The target was U6 snRNA-associated Sm-like protein LSm1, a eukaryotic protein involved in messenger RNA decay. Its binding site centred on a largely hydrophobic β-strand with an accessible backbone edge, bordered by polar and charged side chains from neighbouring strands, loops and a helix.

Target sequence: MEVPPPGTALVEELDKRLLVQLRDGRKIVGILRSFDQFANLVLEAAVERVVVGHQFADTPLGLYVVRGENVVLLGEIDEHRDPPPNMEKVTEAEIRQAQRAEKEAEKIKKTMKARMDFLLDFE

Starting minibinder, 68 residues: MEKIRKIFEKLSSEDRKIIAKGIKDMLDQPPYHPKFFLFVNGKVIGIFKRENLKKQLEEAVKILEELN

Folding the sequences together gives this model.
Amino acid sequence: MEVPPPGTALVEELDKRLLVQLRDGRKIVGILRSFDQFANLVLEAAVERVVVGHQFADTPLGLYVVRGENVVLLGEIDEHRDPPPNMEKVTEAEIRQAQRAEKEAEKIKKTMKARMDFLLDFE
Amino acid sequence: MEKIRKIFEKLSSEDRKIIAKGIKDMLDQPPYHPKFFLFVNGKVIGIFKRENLKKQLEEAVKILEELN
Repeated sequence: MEVPPPGTALVEELDKRLLVQLRDGRKIVGILRSFDQFANLVLEAAVERVVVGHQFADTPLGLYVVRGENVVLLGEIDEHRDPPPNMEKVTEAEIRQAQRAEKEAEKIKKTMKARMDFLLDFE
Repeated sequence: MEKIRKIFEKLSSEDRKIIAKGIKDMLDQPPYHPKFFLFVNGKVIGIFKRENLKKQLEEAVKILEELN
């Protein structure tokens, strides 16, 4: 499929509920009400969706503006499959705690890997 | 798939890594999306809207990783 001209690609997406993934990894779910030729987006009834393992939480944002430079992916939501049936909805506090634990575990893994790589290279 | 490879070749290594990570994160989440848009700096660089998107997105990640 050919790429349509910039500024017109999103017209068909107006008034649809979308998932927008940003360059920093955040996911925003909301209804597309407006956009411009730089893909700056205005989303209504927006939430930030945080997923950790099989758990997720949605945090209300309200009317939310997304800068086009930060957009990486935009996908239509299949209302019949969202939220996924195998995912557990948790509170905002619970998902933030799970997110911190995941980040801490990842730091430990990176430190251990770097030590192992150094030892292998040193010999 | 030849068209997609040429598009990805013109991207920076950083943008290819970000897009690959984004697609992988999307594939780990079960909502089936009938249509996806890929963006770089506010521009649409690709649209996917067919069944079996999982295979197409997995192949796109493979190409991005080959180029990096």

All structures and binding effects described here were computed, and none was measured.

In the starting model, the binder's first strand paired with the target's edge, binder K35, F37 and F39 making backbone hydrogen bonds to target E76, L74 and V72, respectively. The binder's second helix lay alongside, where its D15 formed a salt bridge with target R23.

The first mutant carried M26I in that helix, where the methionine had rested against target L19 and L73. Predicted binding was essentially unchanged, and the starting design remained the running best. The isoleucine only grazed target L19, Q21 and L73, which suggested that close packing here was not critical.

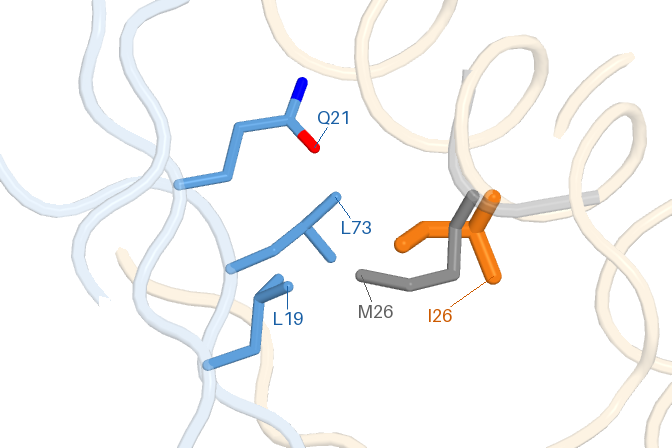
Binder substitution M26I, with the old side chain in gray, the new one in orange, and target L19, Q21 and L73 in blue. Dashes in these pictures mark polar contacts in a single prediction; the text follows the consensus of the predictions, so the two can differ.

G22N added a side chain one helical turn away, where glycine had made only glancing contact with target Q21 and L73. The mutant was neither a better nor a poorer predicted binder and was not kept. The asparagine hydrogen-bonded to target Q21 and lay against V72, but binder I18, M26 and P30 lost contact with target V72, L19 and P84, respectively. Gains and losses may have cancelled.

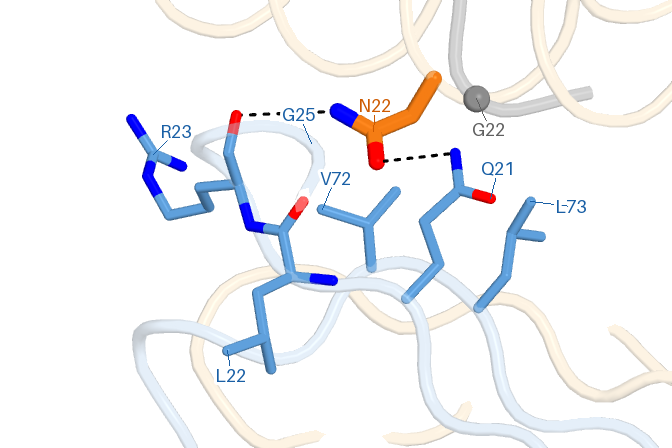
Binder substitution G22N among target Q21, R23, V72 and L73.

Q29W and P31E altered the loop after the second helix. Binder Q29 had touched target K27 and V51, while P31 had no lasting partner. The pair left the predicted stability of the complex about the same and was set aside. The tryptophan lay against target R49, V51 and M87, and the glutamate brushed R81, apparently exchanging one set of peripheral contacts for another of similar worth.

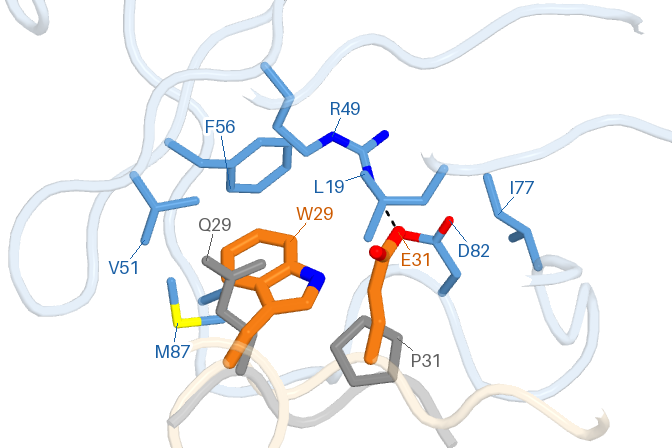
Binder substitutions Q29W and P31E, with target residues including R49, V51 and M87.

F37H changed the middle of the binder's paired strand, where phenylalanine had contacted target A9, L10, E13 and L74. This made no appreciable difference to predicted binding, so the running best stood. Histidine lost target L10 but retained the other neighbours and the backbone bond to L74. A smaller, more polar ring seemed acceptable in this partly polar setting.

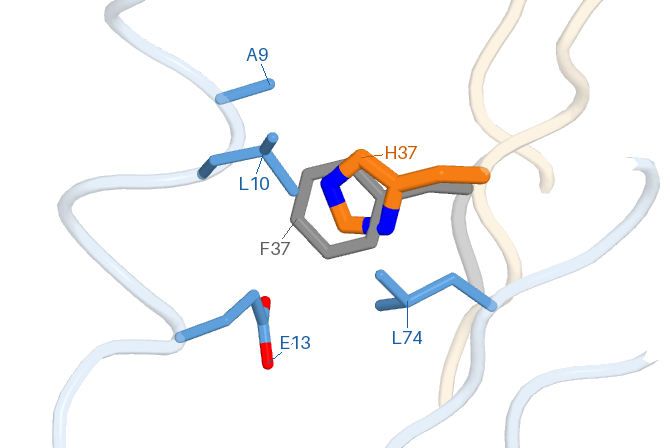
Binder substitution F37H beside target A9, L10, E13 and L74.

I4V, in the binder's first helix, was combined with P31L in the loop. Neither original residue had consistently touched the target. The mutant was a better predicted binder and became the running best. V4 now met target M1 and L31 still had no regular partner, while binder I18 and H33 lost their packing against target V72 and L19. These contacts did not readily explain the gain, and neither substitution could be credited alone.

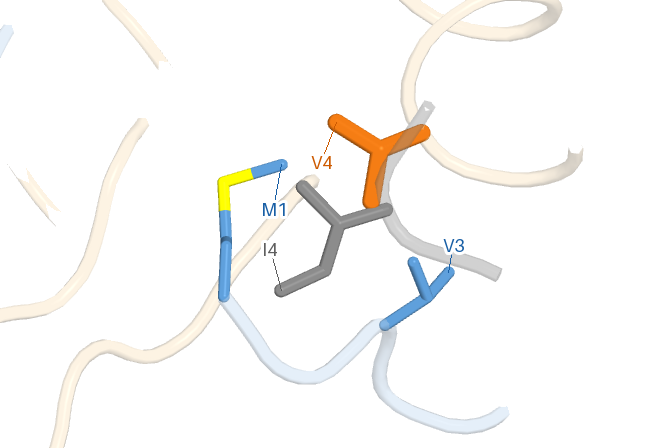
Binder substitution I4V near target M1 and V3.

K35M and L38F both fell in the paired strand. Binder K35 had formed salt bridges with target E12 and E13 and a backbone bond with E76, while L38 had leaned on target V72 and L73. Together they were predicted to destabilize the complex and were dropped. M35 still touched target E76 but made neither the salt bridges nor the backbone bond, and F38 contacted target M1 and L73. Removing a positive charge beside two glutamates was a plausible cause, although the larger residue at 38 may have contributed.

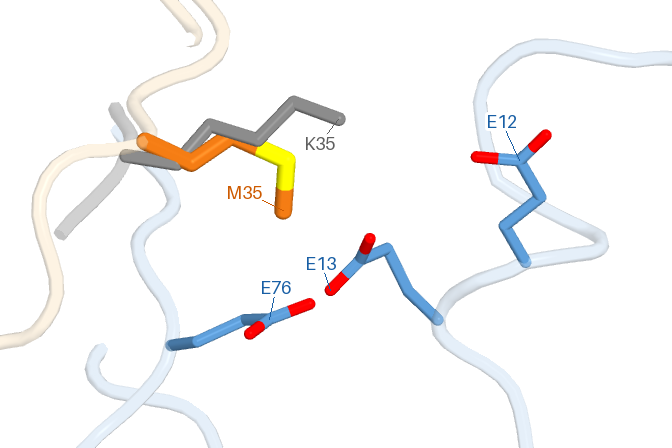
Binder substitution K35M with target E12, E13 and E76.

Y32F and L38K removed a hydroxyl from the loop and placed a charge on the strand. The tyrosine had lain against target R81 and P84, and the leucine against V72 and L73. The result was a far poorer predicted binder, which was discarded. F32 shifted to target E76 and D78, bonding to the E76 backbone, and K38 scarcely reached the leucine's former partners. Binder H33, P34 and F36 also lost packing contacts. A lysine facing nonpolar surface was probably costly, but its effect could not be separated from the loop rearrangement.

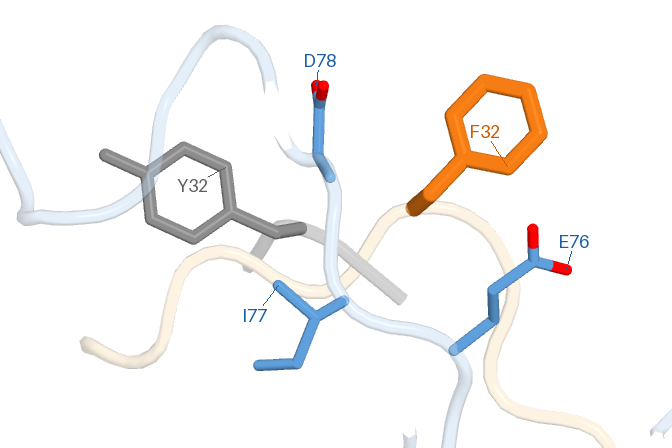
Binder substitution Y32F near target E76, I77 and D78, with the old binder superimposed on the new pose.

In the binder's second strand, I47T replaced an isoleucine that had touched target P4 and shared a backbone hydrogen bond with target E2. The substitution was predicted to destabilize the complex, so isoleucine stayed. Threonine preserved both interactions, leaving no obvious explanation in the contacts. Its smaller, more polar side chain may have covered the proline less well.

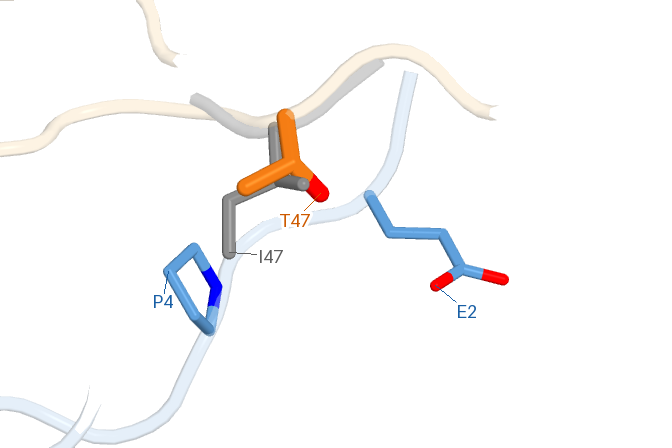
Binder substitution I47T beside target E2 and P4.

G22N was then made in the background containing V4 and L31, where the glycine again only skimmed target Q21 and L73. Here it was predicted to stabilize the complex, and it joined the running best. The asparagine hydrogen-bonded to target Q21 and contacted V72, much as before. Binder H33 regained target L19, while binder I23 lost contact with L73 and binder G42 lost its backbone bond to target G68. The value of the new hydrogen bonds seemed to depend on the surrounding interface: the contact between binder I18 and target V72, sacrificed on the earlier occasion, was already absent.

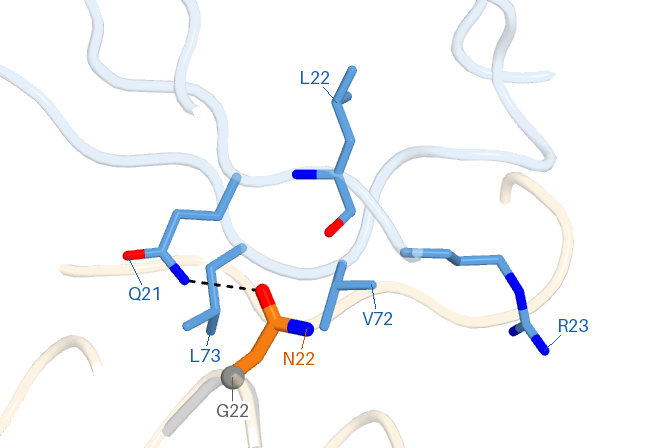
Binder substitution G22N with target Q21, L22, R23, V72 and L73.

Y32Q replaced the loop tyrosine, which in the running best had hydrogen-bonded to target R49 and D82 and packed against R81, D82 and P84. A poorer predicted binder resulted, and the tyrosine was retained. Glutamine still touched target R81 and P84 and gained a backbone bond to D78, but both earlier hydrogen bonds disappeared. A flexible amide apparently could not stand in for a broad ring with a polar tip.

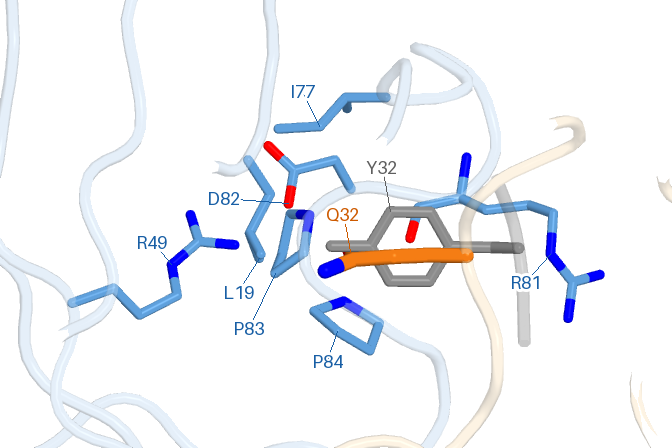
Binder substitution Y32Q among target R49, R81, D82 and P84.

F36M and F37Y changed adjacent strand positions. Binder F36 had contacted target L19, L74 and G75, and F37 had contacted L10, E13 and L74. This mutant was a better predicted binder and took over as the running best. M36 settled against target L73 and G75. Y37 kept the backbone bond to target L74 and added hydrogen bonds to E13 and the backbone of A9. In the helix, binder N22 gained a hydrogen bond to the backbone of target R23, and binder D25 gained one to target Q21. The tyrosine hydroxyl plausibly suited the partly polar site that had tolerated histidine, though the methionine may have shared in the gain.

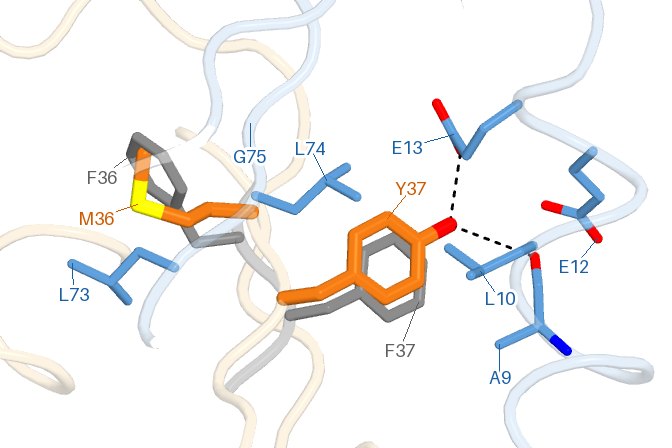
Binder substitutions F36M and F37Y, with target residues including A9, E13, L73, L74 and G75.

L38F was next paired with G42M. The leucine had rested on target L73, while the glycine, in the loop between the binder's strands, had lightly touched target P6, Q37, F38, A39, G68 and E69. The pair was predicted to destabilize the complex greatly and was rejected. The new phenylalanine contacted target V72 and L73, and the methionine contacted target F38, G68 and E69, but binder D25, M26 and K35 each lost an interaction. Added bulk may have disturbed the fit, or the loop may have needed glycine's backbone freedom.

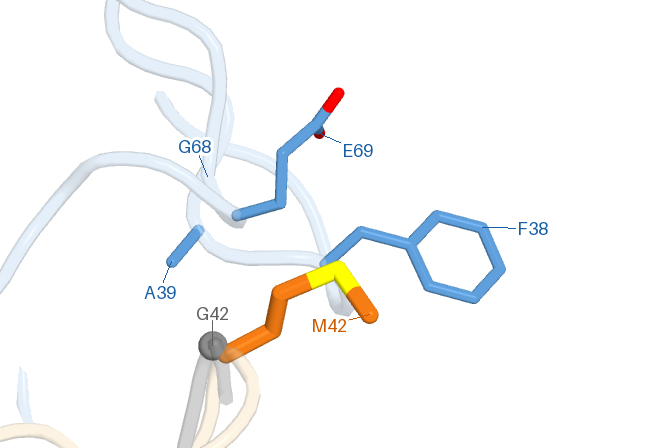
Binder substitution G42M beside target F38, A39, G68 and E69.

K3E and K6E reversed two charges in the binder's first helix, at positions with no persistent target contact. Predicted binding stayed about level, and the lysines were kept. Neither glutamate engaged the target, although binder Y37 picked up a contact with target L10. Charge at these positions appeared to matter little.

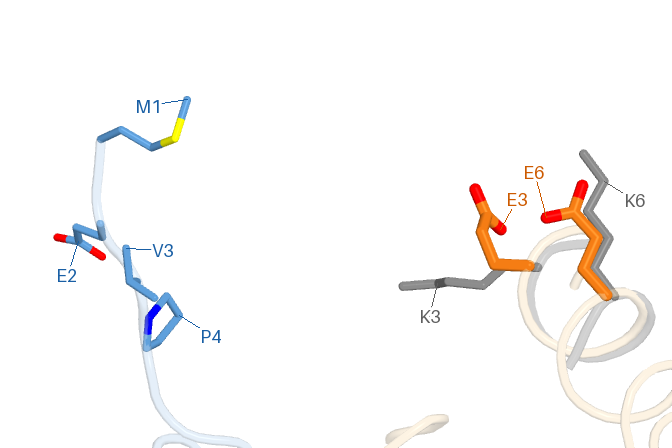
Binder substitutions K3E and K6E, shown with target M1, E2, V3 and P4.

I18K and I19A changed the second helix, where I18 had lain against target R23 and I19 had just reached target V72. The mutant was a much poorer predicted binder and went no further. K18 placed a positive charge close to target R23, A19 made no lasting contact, and binder N22 lost its hydrogen bond to target Q21 and its packing against R23. Charge repulsion was a likely contributor, perhaps compounded by the loss of hydrophobic bulk at 19.

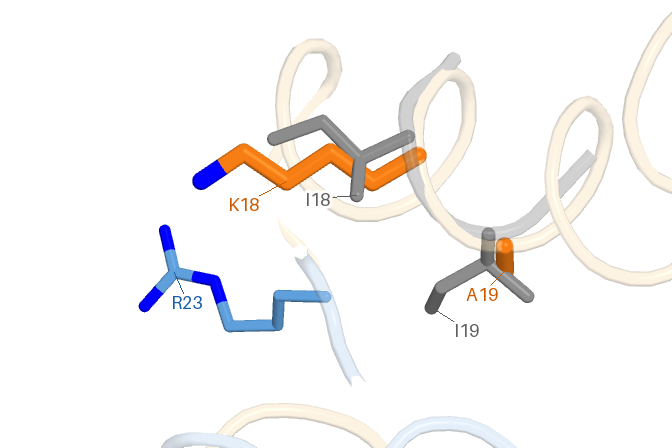
Binder substitutions I18K and I19A near target R23, with the old binder superimposed on the new pose.

N22F and Y32F replaced two polar side chains with phenylalanine. Binder N22 had hydrogen-bonded to target Q21 and the R23 backbone and touched V72, while Y32 had rested on target R81 and P84. The combination was predicted to destabilize the complex and was not adopted. F22 spread over target Q21, L22, R23, G25 and V72 without hydrogen bonds, and F32 had no stable contact. Binder D25 also lost its bond to target Q21 and its salt bridge with K27. Broader packing apparently failed to repay these losses, although either substitution could have been responsible.

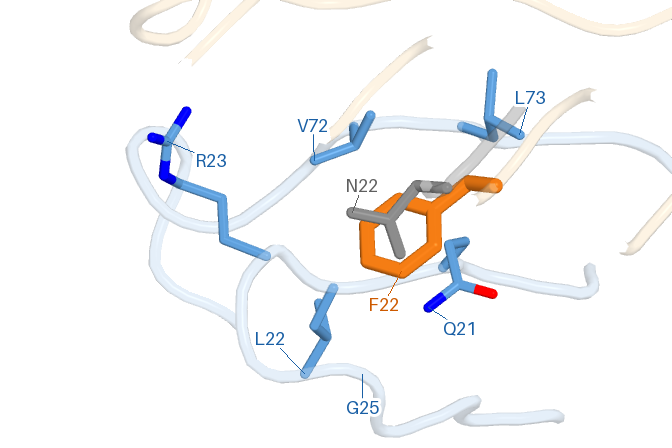
Binder substitution N22F among target Q21, L22, R23, G25 and V72.

I7D introduced an acid into the binder's first helix, where isoleucine had no regular target partner in the running best. It had no clear effect on predicted stability and was not carried forward. The aspartate likewise made no sustained contact, consistent with a position outside the main interface.

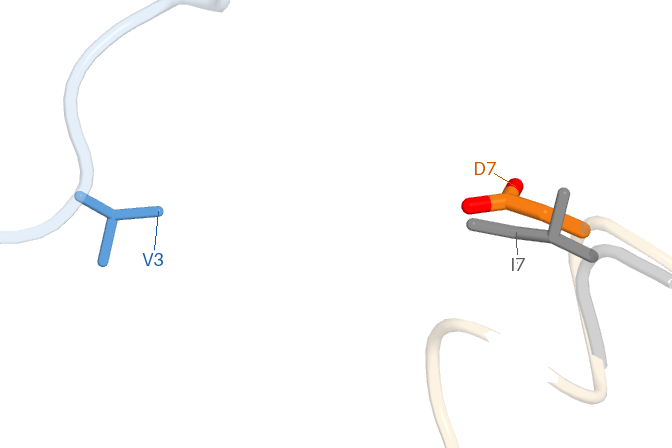
Binder substitution I7D, shown with target V3.

The best design overall carried I4V, G22N, P31L, F36M and F37Y. It was a far better predicted binder than the starting design, and its interface was modelled with confidence.

Final sequence: MEKVRKIFEKLSSEDRKIIAKNIKDMLDQPLYHPKMYLFVNGKVIGIFKRENLKKQLEEAVKILEELN

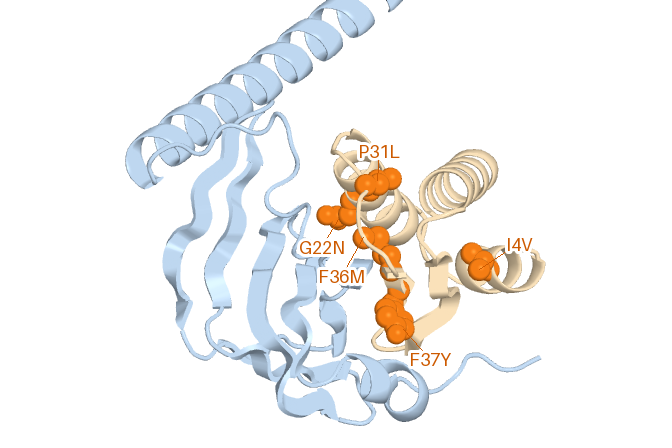
The whole final complex, with the target in pale blue, the binder in pale orange, and side chains that differ from the start as orange spheres.

For this target, the predictions favored a binder strand paired with the backbone of target V72, L74 and E76. Along that strand, the preferred design placed lysine at 35 beside target E12 and E13, hydrophobic residues at 36, 38 and 39, and a ring at 37, with M36 and Y37 the best combination tried. On the second helix, it presented D15 and a nonpolar I18 to target R23, a hydrogen-bonding asparagine at 22 to Q21, and D25 to Q21 and K27. Single substitutions supported keeping tyrosine at binder position 32 and isoleucine at 47. V4 and L31 helped as a pair for unclear reasons, while binder positions 3, 6, 7, 26 and 29 tolerated the changes tried.

The predictions most strongly disfavored mutants with a positive charge beside target R23, a lysine facing target V72 and L73, or added bulk at both binder positions 38 and 42. They also went against mutants lacking the salt bridges of binder K35 or the hydrogen bonds of N22. Each of these cautions came from paired substitutions, but together they favored a close-fitting hydrophobic centre along the paired strands, with complementary charges and hydrogen bonds around it.